Target, the DNA-binding protein YbaB from Pseudonocardia (possibly a single domain of it): MDPRPSRHLTGLPSAPSSSAPTDTSDVRAWLADYRGRMEELRDRAERAQAQLEGLTATASSRDGAVTVTVNGSGALLELRFGSRAEEMPRARLADLVLTLSREAAADASRQVREVVEPVTAAGRAAR

Starting design, an 84-residue minibinder: EEEESEEERRRRRRRKILKIAKKALKKLERRTDDLIREIEELAAGDMDEDNYEEIIRLIGILPKIFEDMEVLIKIALLFQVRIS

Computed backbone of the complex, before any changes:
Amino acid sequence: MDPRPSRHLTGLPSAPSSSAPTDTSDVRAWLADYRGRMEELRDRAERAQAQLEGLTATASSRDGAVTVTVNGSGALLELRFGSRAEEMPRARLADLVLTLSREAAADASRQVREVVEPVTAAGRAAR
Amino acid sequence: EEEESEEERRRRRRRKILKIAKKALKKLERRTDDLIREIEELAAGDMDEDNYEEIIRLIGILPKIFEDMEVLIKIALLFQVRIS
């Protein structure tokens, strides 16, 4: 949770109003509001992109024998074996790696959804 | 010539979708800028009933473009992740 709200993020609607202005000053004000909402959307998208670029998910066996880390697409970044892995048959170790990889990839998918959903008004409202 | 693997075909398809989404976003940004400029030009002139009606019509288009841009941004974000 970010403890410091941004002026561009806090309390601003994500979609421009379709209400008709009544005179020239209303038109100018409406367009300024629309431009502000466009800037906020751009800022949210850029922050989401940065978060996705750094996103990792990790799954470990309970005893620490295997730890798997993946990126946001589920691609393997790191695989570690602990001392308990030395006691495992290679076939069981391979199955454990595959299981943890699937778990880490599922976690990565959940994190991606959580980063992307707030970018739009519909995604923020659904929370 | 070697045949492309299924995974290579999927990766190429994802890059194509990302490229299409980014190109569409650029077109919508350009259309937004053009509409805003036209609205400002009409608003700077004499305000008669015809100019006011045209301003209202053009303003009505902008929220629809905004919604389309939101969708395309989500697509671009999701497909960018799949390529990385």
């Amino acid at each position: 949770m970010d403890p410091r709200p941004s002026r561009h993020l806090t309390g601003l609607p994500s979609a421009p109003s379709s209400s008709a202005p009544t005179d020239t000053s209303d038109v100018r004000a409406w367009l300024a509001d629309y431009r502000g909402r466009m800037e906020e959307l751009r800022d949210r998208a850029e922050r989401a992109q940065a978060q996705l670029e750094g996103l990792t998910a990790t799954a470990s066996s309970r005893d620490g024998a295997v730890t798997v880390t993946v990126n946001g697409s589920g691609a393997l970044l790191e695989l570690r074996f602990g001392s308990r892995a030395e006691e495992m048959p290679r076939a069981r170790l391979a199955d454990l790696v595959l299981t943890l990889s699937r778990e880490a990839a599922a976690d990565a998918s959940r994190q991606v959804r959580e980063v992307v959903e707030p970018v739009t008004a519909a995604g923020r409202a659904a929370r | 010539e070697e045949e492309e693997s299924e995974e290579e075909r999927r990766r190429r398809r994802r890059r194509k979708i990302l490229k299409i989404a980014k190109k569409a976003l650029k077109k919508l940004e350009r259309r937004t800028d053009d509409l805003i400029r036209e609205i400002e030009e009409l608003a700077a002139g004499d305000m008669d009933e015809d100019n006011y009606e045209e301003i209202i019509r053009l303003i009505g288009i902008l929220p629809k473009i905004f919604e389309d841009m939101e969708v395309l941004i989500k697509i671009a974000l999701l497909f960018q992740v799949r390529i990385s």

The site was largely helical and hydrophobic. The binder's second helix ran along target W30, Y34, M38 and L41 toward L52, also meeting V116, E117 and T120, while its first helix lay against target L31, Y34 and R35. All structures and binding outcomes here were computed, and none was checked by experiment. Each trial altered the best design so far, called the baseline.

Trial 1 combined I73L and R82N in the second helix and was predicted to bind far worse. The binder adopted another pose, with position 73 moving from target L41 to L31 and R35. R82 had only grazed target S73, and N82 made no lasting contact. Isoleucine's shape may have mattered, but the two effects could not be separated.

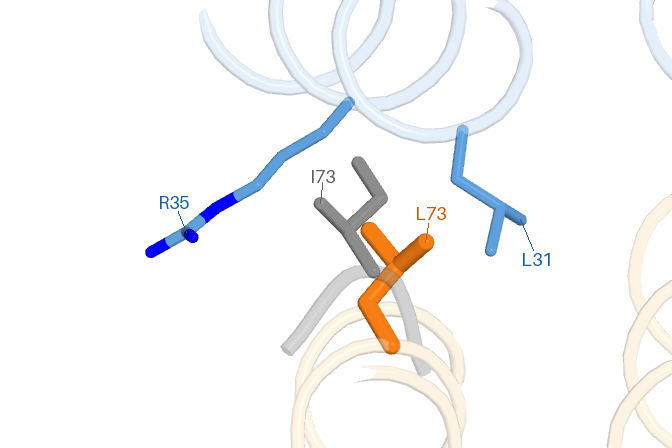
I73L near target L31 and R35, with the old binder overlaid on the new pose (old side chain gray, new orange, target residues blue). In every panel, a dashed line is a polar contact in that particular model; only those that persist from model to model count as bonds in the text.

In trial 2, Y52N and L77A ranked much lower. Binder Y52 had rested on target P21 and T22, and L77 on target A48, Q49 and L52. In a different pose, N52 hydrogen-bonded to target G72, S109 and R113, while A77 scarcely reached the target. Both replacements removed hydrophobic surface, for which the new hydrogen bonds apparently did not compensate.

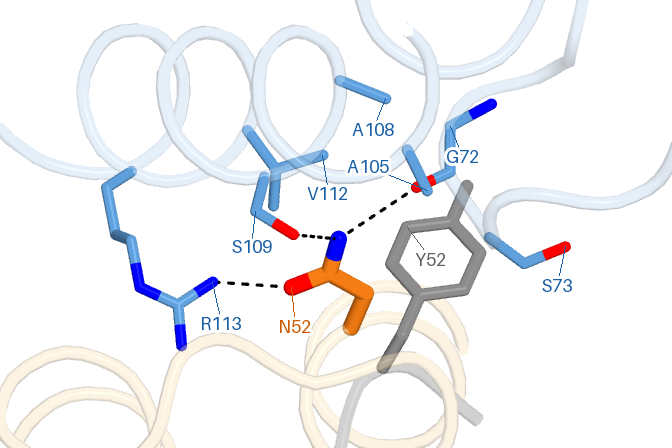
Y52N near target G72, S109 and R113, with the old binder overlaid on the new pose.

E70D, in trial 3, was expected to reduce affinity. Glutamate had lain against target L41 and T120 and hydrogen-bonded to the A121 backbone. Aspartate instead formed a salt bridge with target R35 in a new pose. It kept the charge but was one carbon shorter, suggesting that reach mattered.

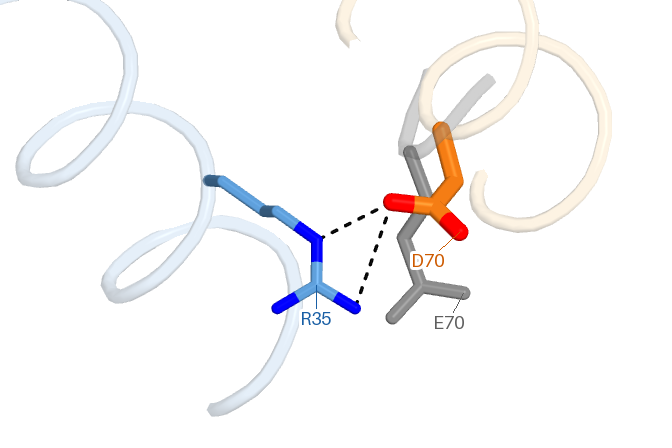
E70D near target R35, with the old binder overlaid on the new pose.

Trial 4 introduced F66I, which was predicted to diminish binding sharply. The phenylalanine had nestled among target Y34, R37, M38 and L41, also touching A15 and P16. With the binder reoriented, isoleucine met target M38, L41 and R42. A smaller, branched side chain probably could not substitute for the broad ring.

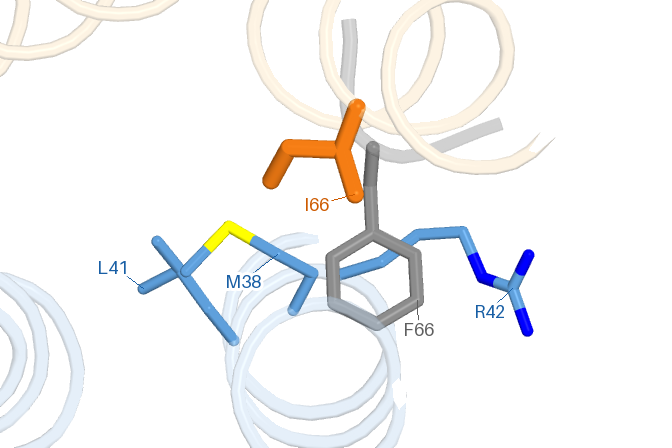
F66I near target M38, L41 and R42, with the old binder overlaid on the new pose.

The pairing of F66L with K74Q in trial 5 ranked lower. The pose changed, and L66 met the same residues as I66 had. K74 had stretched across target V116, E117 and T120, hydrogen-bonding to the last, whereas Q74 only brushed target R35. Either replacement could have been responsible.

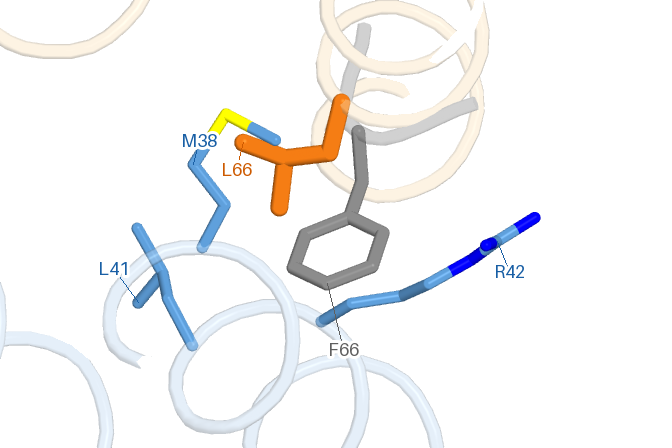
F66L near target M38, L41 and R42, with the old binder overlaid on the new pose.

For trial 6, L77F was predicted to be deleterious. Position 77 left target A48, Q49 and L52 for R28 and L31 in another pose. The ring may have been too bulky for the leucine's original seat.

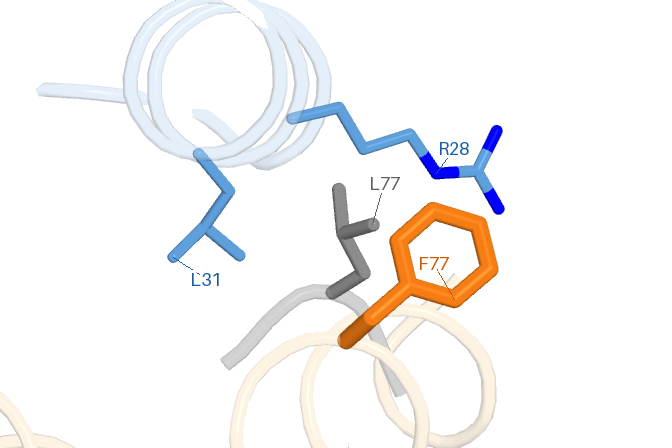
L77F near target R28 and L31, with the old binder overlaid on the new pose.

Trial 7 made the replacement L78Y and was predicted to bind better. Leucine had touched only target V116. Tyrosine also covered V112 and hydrogen-bonded to E117, so a ring with a polar tip seemed well matched to valines bordered by an acid. Binder L77 gained contact with target V116 and V119, although binder I36 lost target Y34. This design became the baseline.

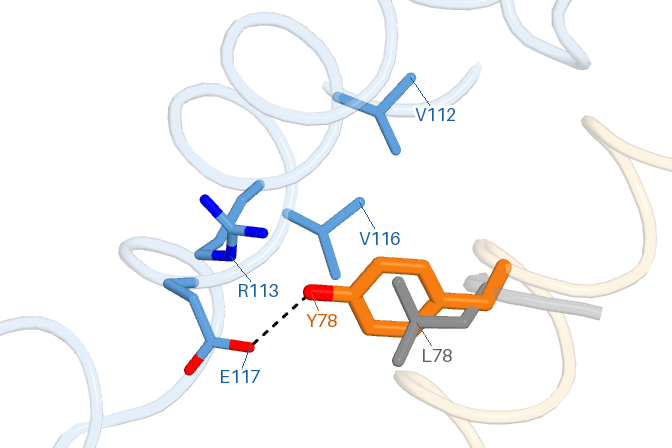
L78Y near target V112, R113, V116 and E117.

Together, F66G and E70M were expected to reduce affinity greatly in trial 8. Glycine gave up the ring's packing and hardly touched target M38. Methionine, lacking the carboxylate that had bonded to target A121, lay against R35 in a different pose. Either loss could have dislodged the helix.

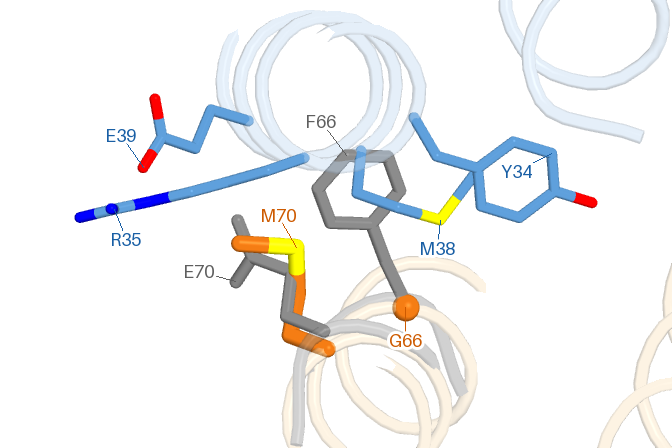
E70M and F66G near target Y34, R35, M38 and E39, with the old binder overlaid on the new pose.

Trial 9 tested F66L alone, and it ranked far lower. No pose could be assigned with confidence, so the leucine's contacts were uncertain. As with isoleucine, hydrophobicity alone seemed insufficient to replace the ring beside target Y34 and M38.

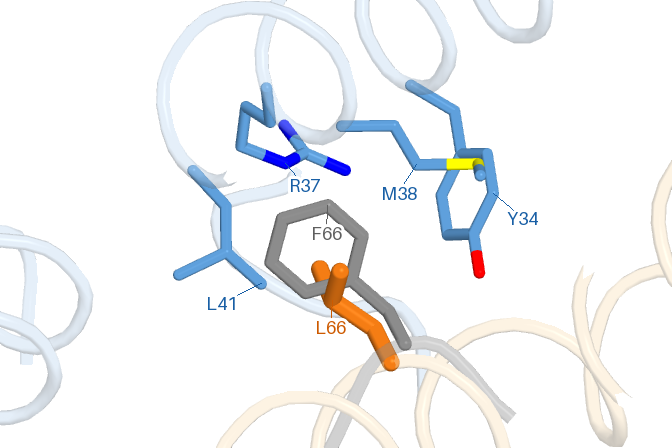
F66L near target Y34, R37, M38 and L41.

In trial 10, E70Y and K74W were predicted to be strongly deleterious. The hydrogen bonds to target A121 and T120 disappeared, as did the salt bridge that K74 made with target E117 in this baseline. Both rings settled against target L31 in a new pose, suggesting that bulk was a poor exchange for these polar contacts.

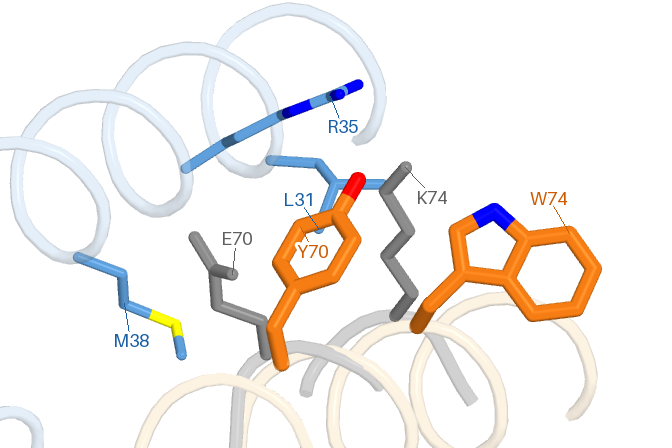
E70Y and K74W near target L31, R35 and M38, with the old binder overlaid on the new pose.

L62F and L77I, in trial 11, were predicted to be neutral. Yet the pose differed: position 62 moved from target W30 and Y34 to L41, A45 and V119, and position 77 moved to target R28 and L31. The contacts did not explain the similar ranking, and neither replacement was kept.

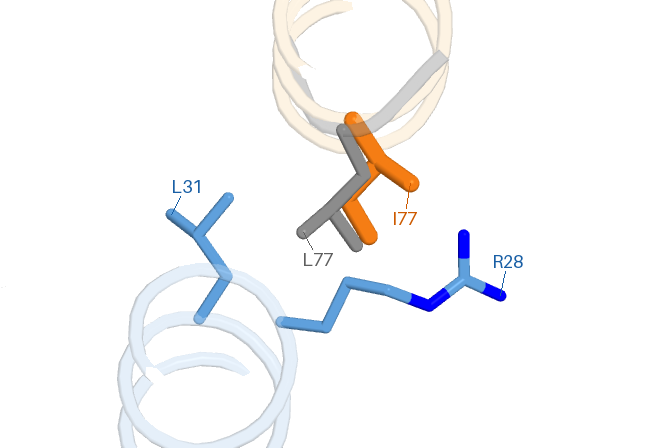
L77I near target R28 and L31, with the old binder overlaid on the new pose.

Trial 12 placed E29Y in the first helix and ranked about the same. A salt bridge with target R42 gave way to packing on M38, and binder T32 picked up target Y34. The gains and the loss may have balanced, and E29 stayed.

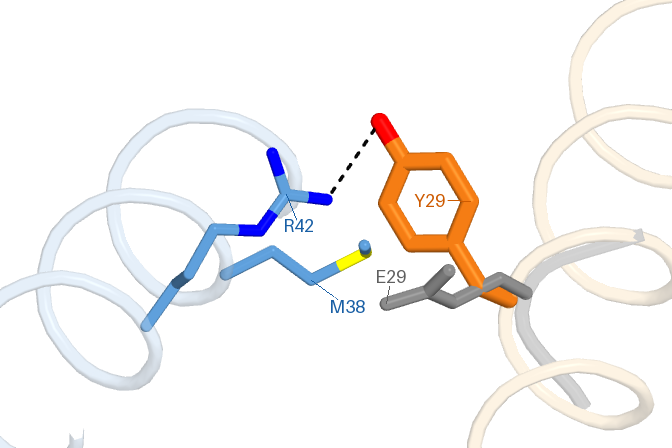
E29Y near target M38 and R42.

E40Q, also in the first helix, was predicted to diminish binding in trial 13. Glutamate had touched target L31 and formed a salt bridge with R35, whereas glutamine lay against target T120 in another pose. Since the two are similar in size, the lost charge was the likely cause.

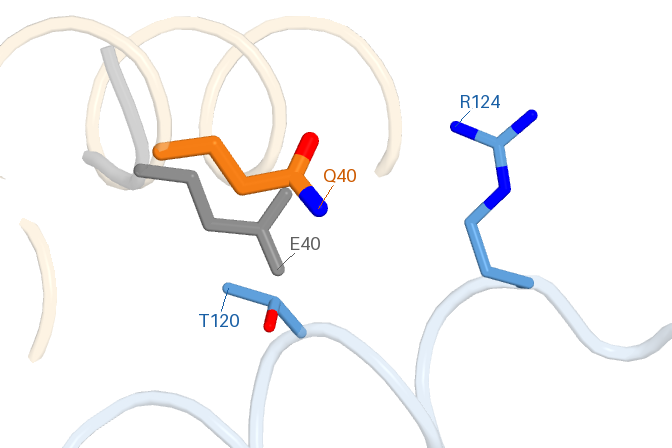
E40Q near target T120 and R124, with the old binder overlaid on the new pose.

With Q80R, trial 14 left predicted affinity essentially unchanged. Arginine lay more fully against target Q49 than glutamine had, and binder I36 regained target Y34. This extra contact apparently added little, and Q80 was retained.

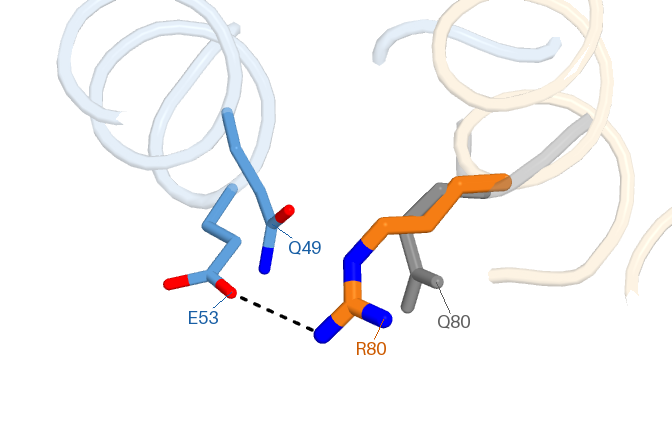
Q80R near target Q49 and E53.

Trial 15 substituted E70L and was predicted to bind much worse. Leucine could not hydrogen-bond to the target A121 backbone, and it met R35, M38, E39 and R42 as the pose shifted. Binder P63 lost target W30, and binder K74 lost target V116 and E117. The glutamate thus appeared to help hold the whole helix in place.

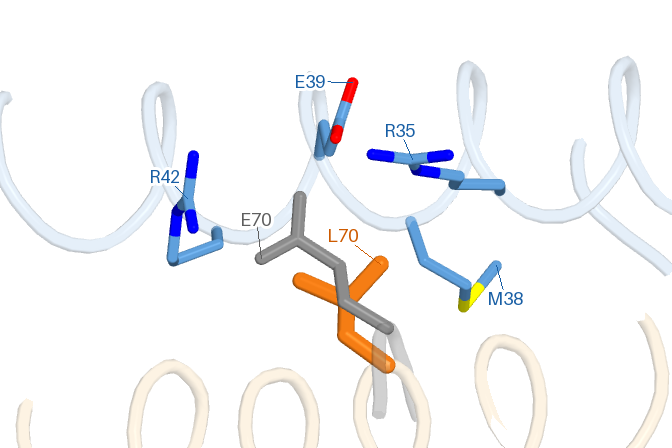
E70L near target R35, M38, E39 and R42, with the old binder overlaid on the new pose.

K74M ranked far lower in trial 16. In a changed pose, methionine merely skimmed target R35. It resembled lysine's hydrocarbon stem but lacked the charged tip, which pointed to the importance of the bonds to target E117 and T120.

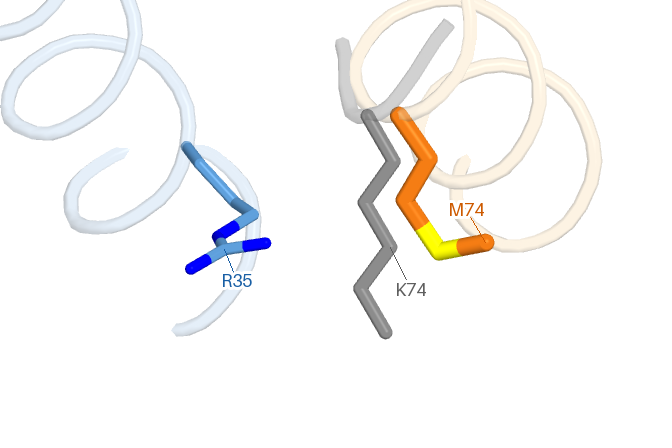
K74M near target R35, with the old binder overlaid on the new pose.

Trial 17 combined Y52I with S84Q and was expected to enhance affinity. At the start of the second helix, I52 packed on target T22 in place of tyrosine's hydrogen bond to the P21 backbone. At the binder's C-terminus, serine had barely reached target N71, while the longer glutamine hydrogen-bonded to the backbone of target L52. Both replacements entered the baseline, their separate contributions unknown.

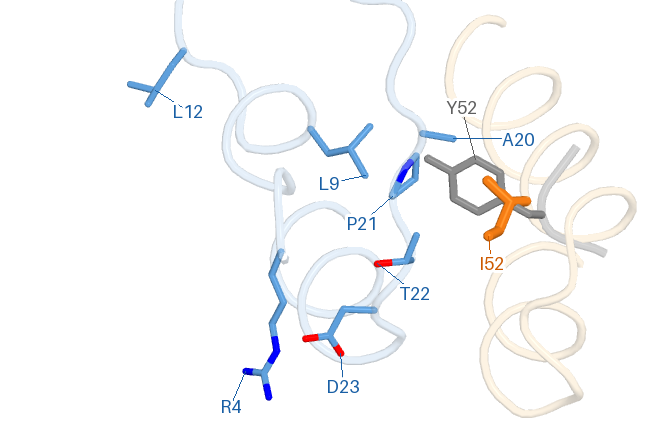
Y52I near target A20, P21, T22 and D23.

In trial 18, I52G was predicted to be neutral. The contact with target T22 vanished, along with a backbone hydrogen bond from binder A43 to target T24. The isoleucine's packing therefore seemed dispensable, but the baseline was left as it stood.

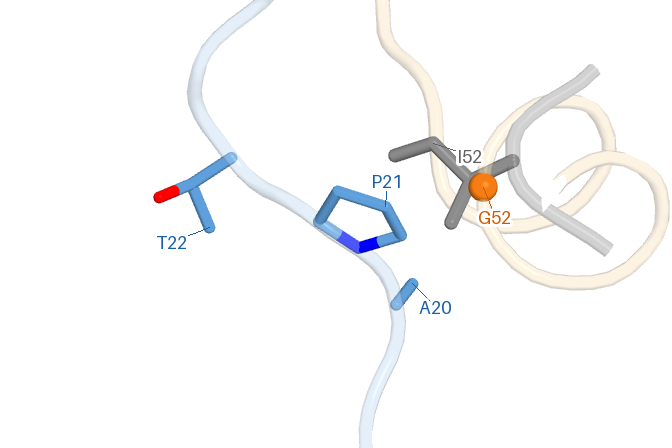
I52G near target A20, P21 and T22.

The best design was that of trial 17, carrying L78Y, Y52I and S84Q. It ranked far higher than the starting design, and its interface was predicted with confidence.

Final sequence: EEEESEEERRRRRRRKILKIAKKALKKLERRTDDLIREIEELAAGDMDEDNIEEIIRLIGILPKIFEDMEVLIKIALYFQVRIQ

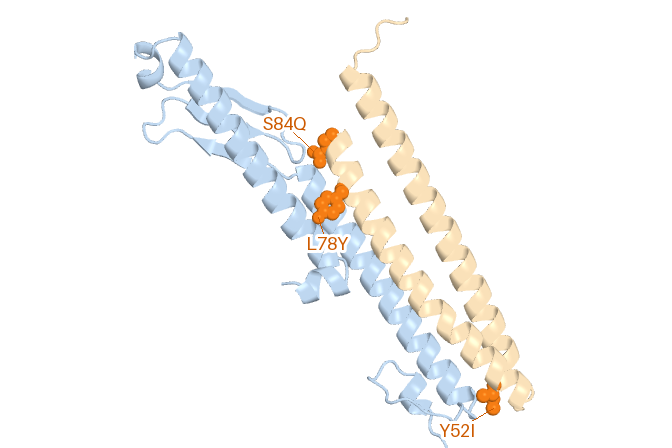
The final complex, with the target pale blue, the binder pale orange and the side chains that differ from the start as orange spheres.

For this target, the predictions favored a long helix with hydrophobic packing and precisely placed charges. Binder position 66 called for phenylalanine against target Y34, R37, M38 and L41. Position 70 needed glutamate to reach the target A121 backbone, and position 74 needed lysine beside target E117 and T120. Leucine suited position 77 near target A48 and L52, and tyrosine at 78 served target V112, V116 and E117. On the first helix, an acid at 40 was preferred opposite target R35. Glutamine at 84 was favored only as part of a pair, while positions 29, 52 and 80 tolerated some change.

The predictions argued against aliphatic residues at 66, a shorter or hydrophobic side chain at 70, loss of charge at 40 or 74, and phenylalanine at 77. Even conservative replacements at these positions tended to displace the modelled binder, and the new contacts that resulted were no sign of better predicted binding.